Substitutions in a nanobody against a DUF1659 protein

The target was a DUF1659 domain-containing protein from Clostridiaceae: MPVNVTPLDSKLKITFSLGTDSNGKEMTQVKTYTGIKASAADEDVYSIADILTSLQSNDVIRVGRLDEKEMTQA

The starting nanobody, numbered sequentially along its chain, was: QVQLVESGGGLVQPGGSLRLSCAASGFTFSKIHMTWVRQAPGKGPEWIAVILKNGVDNRTDSTKGRFTISRDNAKNTLYLQMTSLKPEDTALYYCAKFDKRRKRLDYRGPGTQVTVSS

Here is the predicted structure of the unmutated complex.
């Protein structure tokens, strides 16, 4: 049976630094932005991240992209 | 000289609709990513939506399904279509261009006031 693969919407994940705690450990926050089209180029997704991060003052540790695929049997 | 002029705001009842416009001049609009940001009294700025120069867009989750960002590069105009308005949408709405070199939003207009009240 052939398997159909359908890309689902991607998510943009941005990890921010919230500074360090009293023990010197870095505190972080992850924000996830949904609704990124699977066909969006990585360059465009990164441009969205640049715009979103420009609206706040915490340092950006990481920008990531999560892609998801649905698999079904024909 | 770079200018951004917002319009289309007003007083509207909950559940109503408004279309905001942002007329741009003094730069090559078609090469610039654009955003809508709002600010309610006593609160920091909140991004609403972004649209890249190639038309790729995204919106904040709180307005998902209610607000649509679009652009008309021939008219150098950015739009925000707002539906199902709620009192919490009351704010001063600004458009901004993204300064890629500085990685900052550049606000040049006075904003347009949206007031949603019963």
């Amino acid at each position: 049976m052939p398997v159909n693969v359908t890309p689902l919407d991607s998510k943009l994940k941005i990890t921010f630094s919230l500074g360090t705690d009293s023990n010197g450990k870095e505190m972080t926050q992850v924000k996830t932005y949904t609704g990124i089209k699977a066909s969006a180029a990585d360059e465009d997704v990164y441009s969205i991240a640049d715009i979103l991060t420009s609206l706040q003052s915490n340092d950006v540790i990481r920008v990531g992209r999560l892609d998801e695929k649905e698999m079904t049997q024909a | 000289q770079v200018q951004l002029v917002e319009s289309g705001g007003g007083l509207v009842q909950p559940g109503g609709s408004l279309r905001l416009s942002c007329a741009a001049s003094g730069f090559t609009f078609s090469k610039i990513h654009m955003t809508w940001v709002r600010q309610a009294p006593g609160k920091g700025p909140e991004w609403i939506a972004v649209i890249l120069k190639n038309g790729v867009d995204n919106r904040t989750d709180s307005t998902k399904g209610r607000f649509t960002i679009s652009r008309d590069n021939a008219k150098n105009t950015l739009y925000l279509q707002m539906t199902s308005l709620k009192p919490e949408d009351t704010a001063l709405y600004y458009c901004a261009k993204f300064d890629k070199r500085r990685k900052r939003l550049d606000y040049r207009g006075p904003g347009t006031q949206v007031t949603v009240s019963s």

All structures and binding outcomes here were predicted by computation, not measured.

1. The first variant changed the binder's tyrosine 107 to tryptophan in CDR3, where the tyrosine grazed target Leu55. Predicted affinity was essentially unchanged, so the starting design remained the template. The larger ring rested against Leu55, but that contact apparently added little.

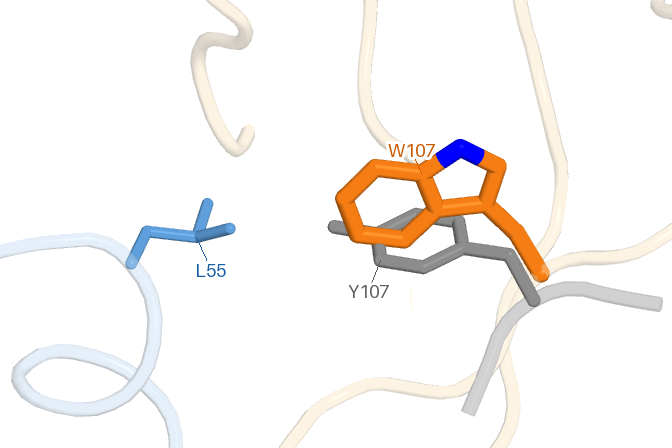
Tyrosine 107 (gray) to tryptophan (orange), with target Leu55 in blue. Only one of the repeated predictions is pictured each time, with dashes for its possible hydrogen bonds; the discussion ignores those that don't recur across predictions.

2. In CDR2, asparagine 58, which lay against target Ile36, was changed to phenylalanine. Predicted affinity rose, and this variant became the template. Phe58 reached target strand residues Tyr33, Thr34, Gly35 and Ile36, along with helix residue Ile48. This largely nonpolar patch probably suited a hydrophobic side chain better than a small polar amide.

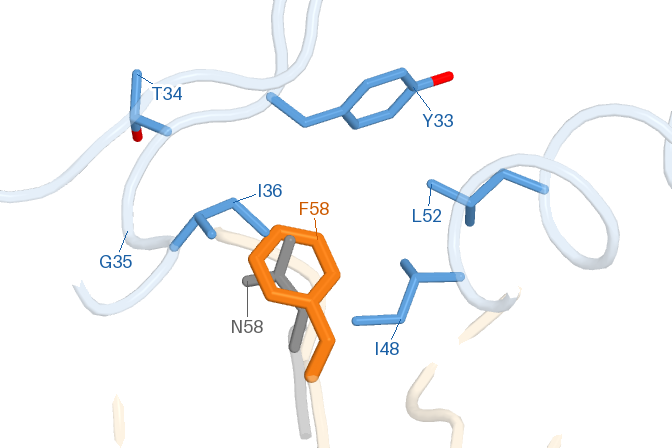
Asparagine 58 to phenylalanine, with target Tyr33, Ile36 and Ile48.

3. This variant combined histidine 33 to glycine in CDR1, valine 56 to isoleucine in CDR2 and arginine 104 to glutamine in CDR3. The old residues touched target Ile51, Asp44 and, marginally, Ser54, respectively. It scored far below the template and was dropped. Ile56 added target Ala40 and Gln104 stayed peripheral, but Gly33 made no lasting contact. Uncovering Ile51 was a plausible cause, although that substitution was not tested alone.

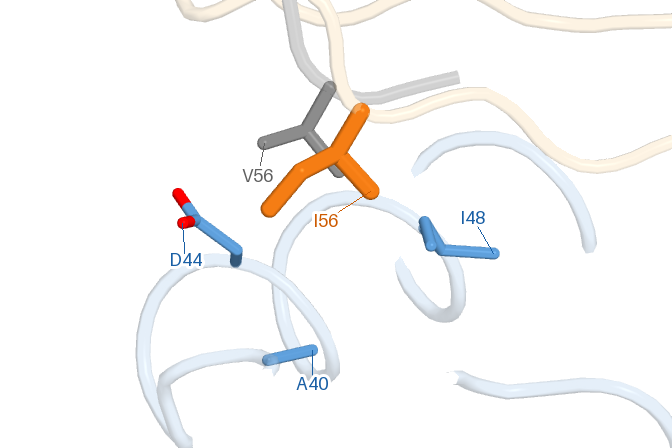
Valine 56 to isoleucine, with target Ala40, Asp44 and Ile48.

4. Lysine 100, a CDR3 residue with no stable target contact, was changed to leucine. The predicted effect was neutral, and the template was kept. Leu100 did not engage the target either, and despite small contact shifts elsewhere, the new hydrophobic group seemingly had nothing to bury itself against.

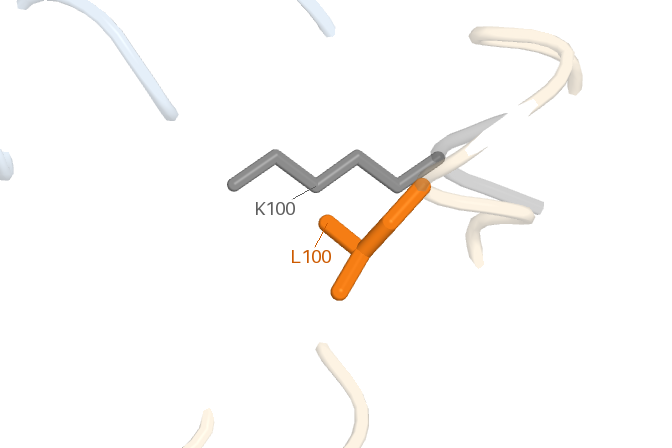
Lysine 100 to leucine, with no target residue close enough to show.

5. Lysine 31 to asparagine in CDR1 was combined with aspartate 57 to threonine in CDR2 and arginine 104 to glutamate. The first two positions had no consistent partner, and Arg104 only brushed target Ser54. The combination was expected to enhance affinity, and all three were carried forward. The contacts stayed as they were and did not explain the gain.

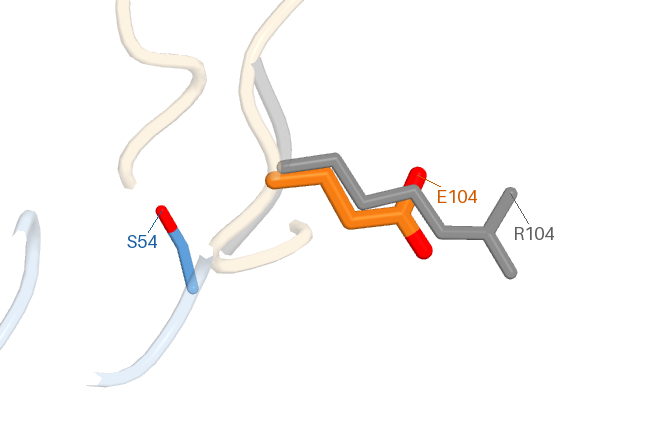
Arginine 104 to glutamate, beside target Ser54.

6. In CDR3, aspartate 99, which made no sustained contact with the target, was changed to serine. The variant scored about level with the template and was not adopted. Ser99 was equally unengaged, suggesting that the charge here mattered little to the interface.

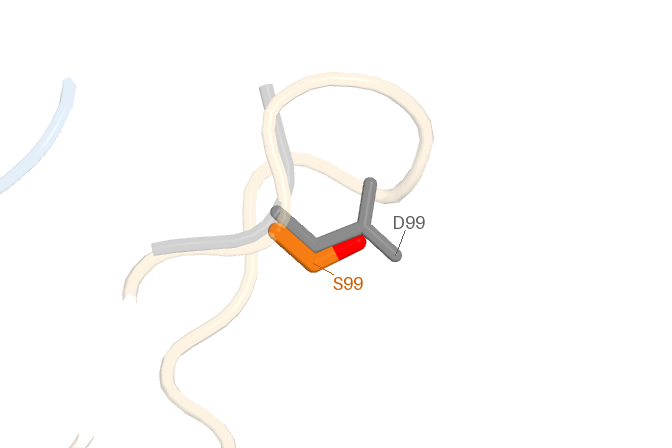
Aspartate 99 to serine, with no target residue near enough to draw.

7. This variant changed leucine 52 to isoleucine, valine 56 to leucine and lysine 103 to aspartate. In CDR2, Leu52 lay on target helix residues Asp44, Ser47 and Ile48, and Val56 on Asp44; in CDR3, Lys103 formed a salt bridge with target Asp50. Predicted affinity fell sharply, and the template stood. Leu56 added target Ala40 and Ile48, but Ile52 kept only Asp44, and Asp103 put a negative charge beside Asp50. Turning attraction into repulsion probably hurt, perhaps along with the poorer packing at binder position 52.

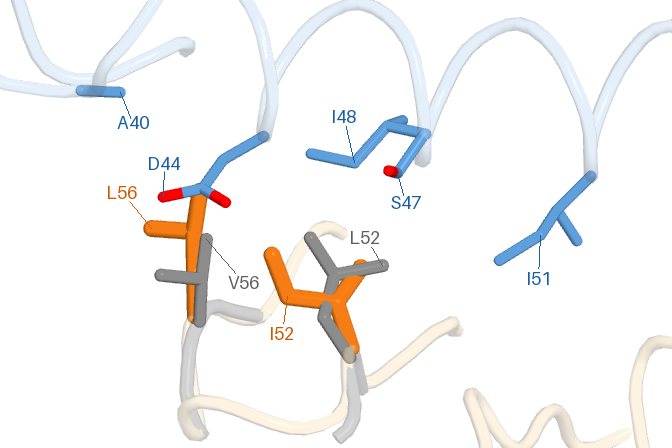
Leucine 52 to isoleucine and valine 56 to leucine, with target Ala40, Asp44, Ser47 and Ile48.

8. Valine 50 to tryptophan was paired with phenylalanine 58 to serine, both in CDR2. Val50 sat against target Ile48 and Ile51, while Phe58 spanned the target strand and Ile48. The predicted effect was negative, and neither was kept. Trp50 met target Ile51, Leu52 and Leu55, and Ser58 retained only Ile36 and Ile48. The binder shifted, gaining hydrogen bonds to the strand's backbone but losing other contacts. The bulky indole may have displaced it, while serine left the nonpolar patch less covered.

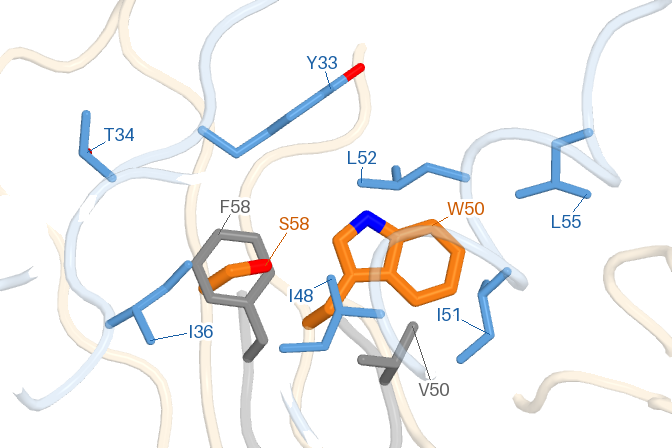
Phenylalanine 58 to serine and valine 50 to tryptophan, with target Ile36, Ile48, Ile51 and Leu55.

9. Phenylalanine 58 to leucine came with leucine 105 to isoleucine in CDR3. Phe58 bridged the target strand and Ile48, and Leu105 touched target Leu55. The pair was predicted to boost binding and entered the template. Leu58 held target Tyr33, Ile36 and Ile48 while releasing Thr34 and Gly35, and Ile105 stayed on Leu55. Leucine may have fitted the hydrophobic groups more comfortably, but either substitution could have supplied the gain.

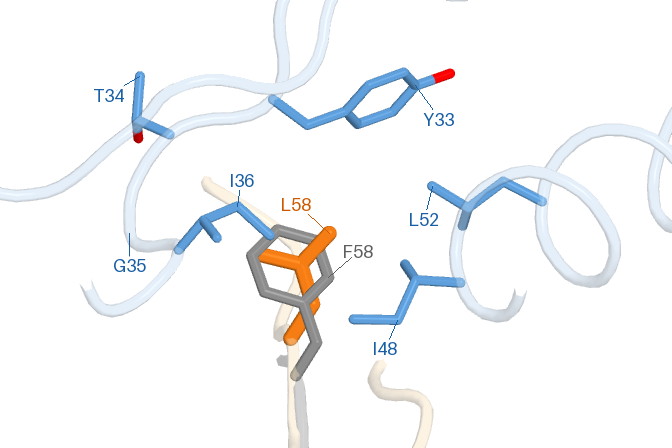
Phenylalanine 58 to leucine, with target Tyr33, Ile36 and Ile48.

10. Threonine 35 to phenylalanine in CDR1 joined leucine 52 to serine and threonine 57 to tryptophan. The threonines skimmed target Leu55 and Ile48, respectively, and binder Leu52 covered target Asp44, Ser47 and Ile48. The set was expected to reduce affinity greatly and was discarded. Phe35 pressed on target Ile51 and Leu55, but Trp57 only grazed Gly35, and Ser52 hardly reached Asp44 and Ile48. Serine may have been too small, or the new rings too bulky.

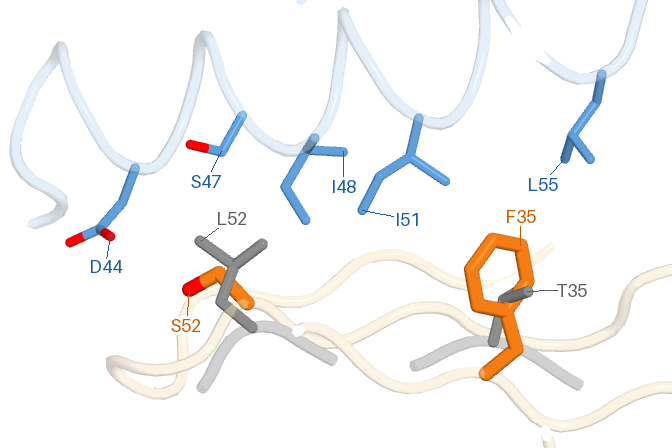
Leucine 52 to serine and threonine 35 to phenylalanine, with target Asp44, Ile48, Ile51 and Leu55.

11. This variant changed leucine 52 to aspartate and leucine 58 to isoleucine. The former lay along the target helix at Asp44, Ser47 and Ile48, the latter against target Tyr33, Ile36 and Ile48. The predicted effect was strongly negative, leaving the template in place. Ile58 kept those partners and added target Leu12, whereas Asp52 sat close to target Asp44. Repulsion between the carboxylates was the likeliest explanation.

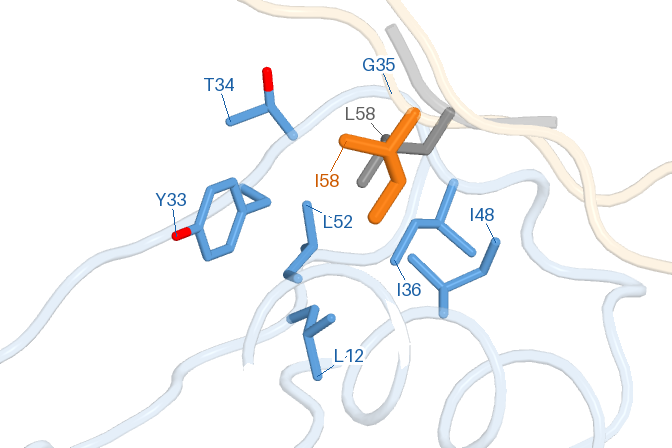
Leucine 58 to isoleucine, with target Leu12, Tyr33, Ile36 and Ile48.

12. Leucine 58 to isoleucine was next paired with phenylalanine 98 to asparagine in CDR3. Leu58 occupied its nonpolar patch, and Phe98 rested on target Asp50, Ile51 and Ser54. Predicted affinity fell steeply, and both were rejected. Ile58 preserved leucine's contacts. Asn98 touched Ile51 and hydrogen-bonded to Ser54, but binder Lys103 lost its salt bridge and binder Val50 left target Ile48. A new hydrogen bond probably could not replace the ring's packing.

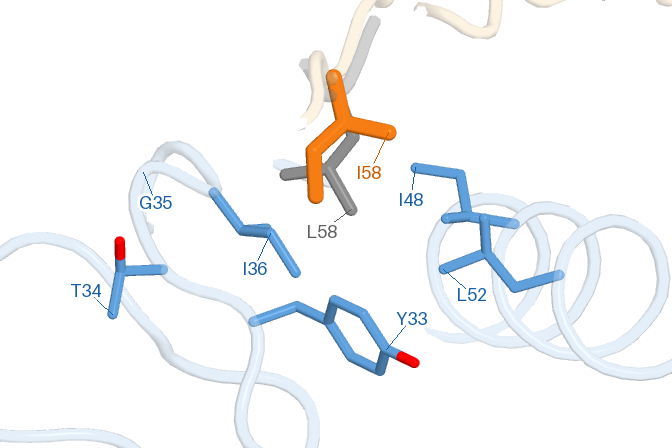
Leucine 58 to isoleucine, with target Tyr33, Ile36 and Ile48.

13. Asparagine 54 to histidine in CDR2 accompanied leucine 58 to tryptophan and phenylalanine 98 to valine. Asn54 hydrogen-bonded to target Asp44, Leu58 met Tyr33, Ile36 and Ile48, and Phe98 covered the helix around Ile51. The variant scored far below the template and was set aside. His54 kept the hydrogen bond, and Trp58 added target Leu52 and a hydrogen bond to the Thr34 backbone. Val98 reached only Ile51, and the salt bridge vanished again. The repeated pattern suggested that Phe98 supported neighboring contacts, though crowding by Trp58 could have contributed.

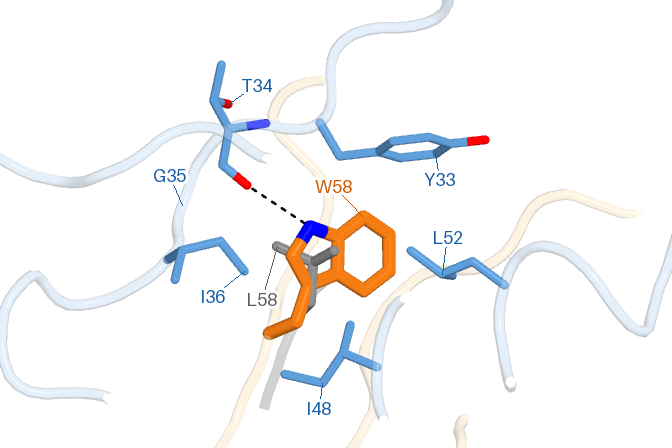
Leucine 58 to tryptophan, with target Tyr33, Thr34, Ile36, Ile48 and Leu52.

14. Valine 50, nestled against target Ile48 and Ile51, was changed to leucine. This was predicted to diminish binding severely, so valine stayed. Leu50 touched the same residues, but contacts rearranged around it: binder Leu52 left target Ser47, and binder Phe98 left target Asp50. As with tryptophan, the site seemed to lack room for a larger side chain.

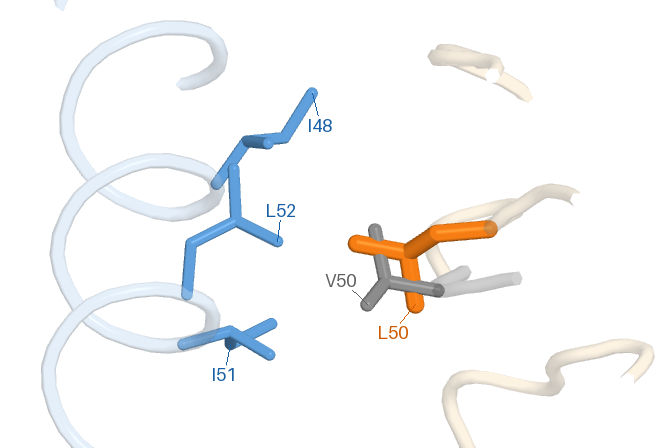
Valine 50 to leucine, with target Ile48, Ile51 and Leu52.

15. The binder's leucine 52, lying on target Asp44, Ser47 and Ile48, was changed to threonine. The variant scored above the template and replaced it. Thr52 hydrogen-bonded to Asp44 while still fitting against Asp44 and Ile48, and binder His33 gained a hydrogen bond to Ser47. Threonine plausibly offered a hydroxyl that leucine and isoleucine lacked and a methyl that serine lacked, without aspartate's charge.

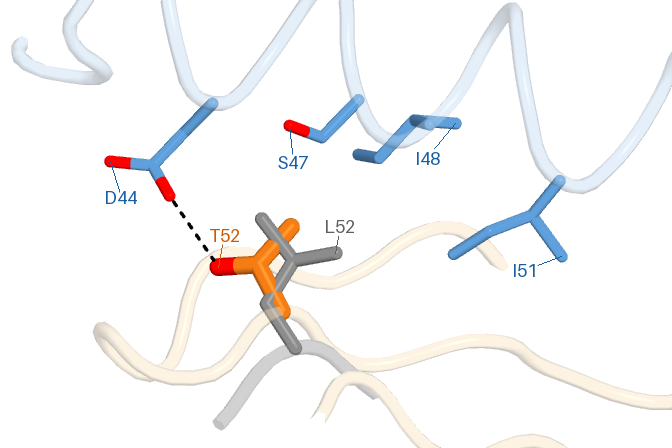
Leucine 52 to threonine, with target Asp44, Ser47 and Ile48.

16. Glutamate 104, in glancing contact with target Ser54, was changed to lysine. Predicted affinity held steady, and glutamate was retained. Lys104 was just as peripheral. This indifference to charge suggested that the gain in variant 5 owed little to the negative charge at this position.

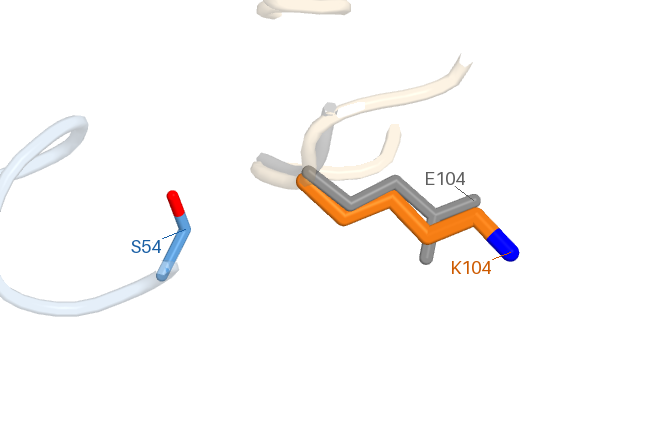
Glutamate 104 to lysine, beside target Ser54.

The best design was variant 15, which differed from the start by carrying Asn31, Thr52, Thr57, Leu58, Glu104 and Ile105. It scored far above the starting nanobody, and its interface was modeled with confidence.

Its sequence was: QVQLVESGGGLVQPGGSLRLSCAASGFTFSNIHMTWVRQAPGKGPEWIAVITKNGVTLRTDSTKGRFTISRDNAKNTLYLQMTSLKPEDTALYYCAKFDKRRKEIDYRGPGTQVTVSS

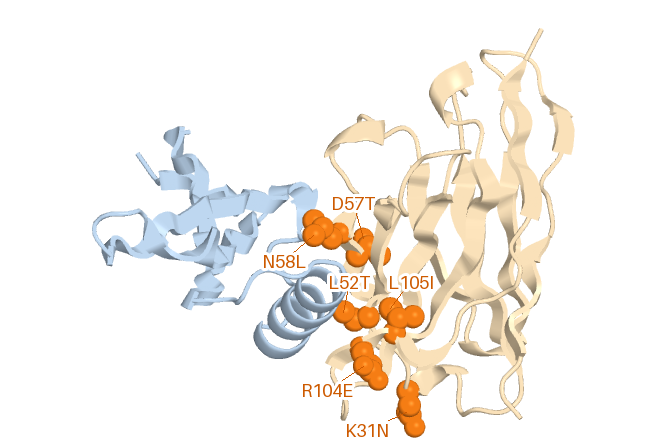
The final complex, with the target pale blue, the binder pale orange and side chains that differ from the start as orange spheres.

Overall, the predictions favored closely fitted hydrophobic side chains over the target's helix and adjoining strand. Binder position 58 did well with leucine or phenylalanine against target Tyr33 and Ile48, position 50 with a compact valine on Ile48 and Ile51, and position 98 with phenylalanine over Asp50 and Ile51. The binder's framework Trp47, never varied, covered target Tyr33, Leu52 and Leu55.

Around that core, the predictions favored matched polar partners: binder Thr52 and Asn54 hydrogen-bonding to target Asp44, His33 to target Ser47, and a positive Lys103 pairing with target Asp50. They disfavored enlarging binder Val50. On the less direct evidence of combined substitutions, they also disfavored removing the rings of binder His33 or Phe98 and placing acidic side chains beside target Asp44 or Asp50.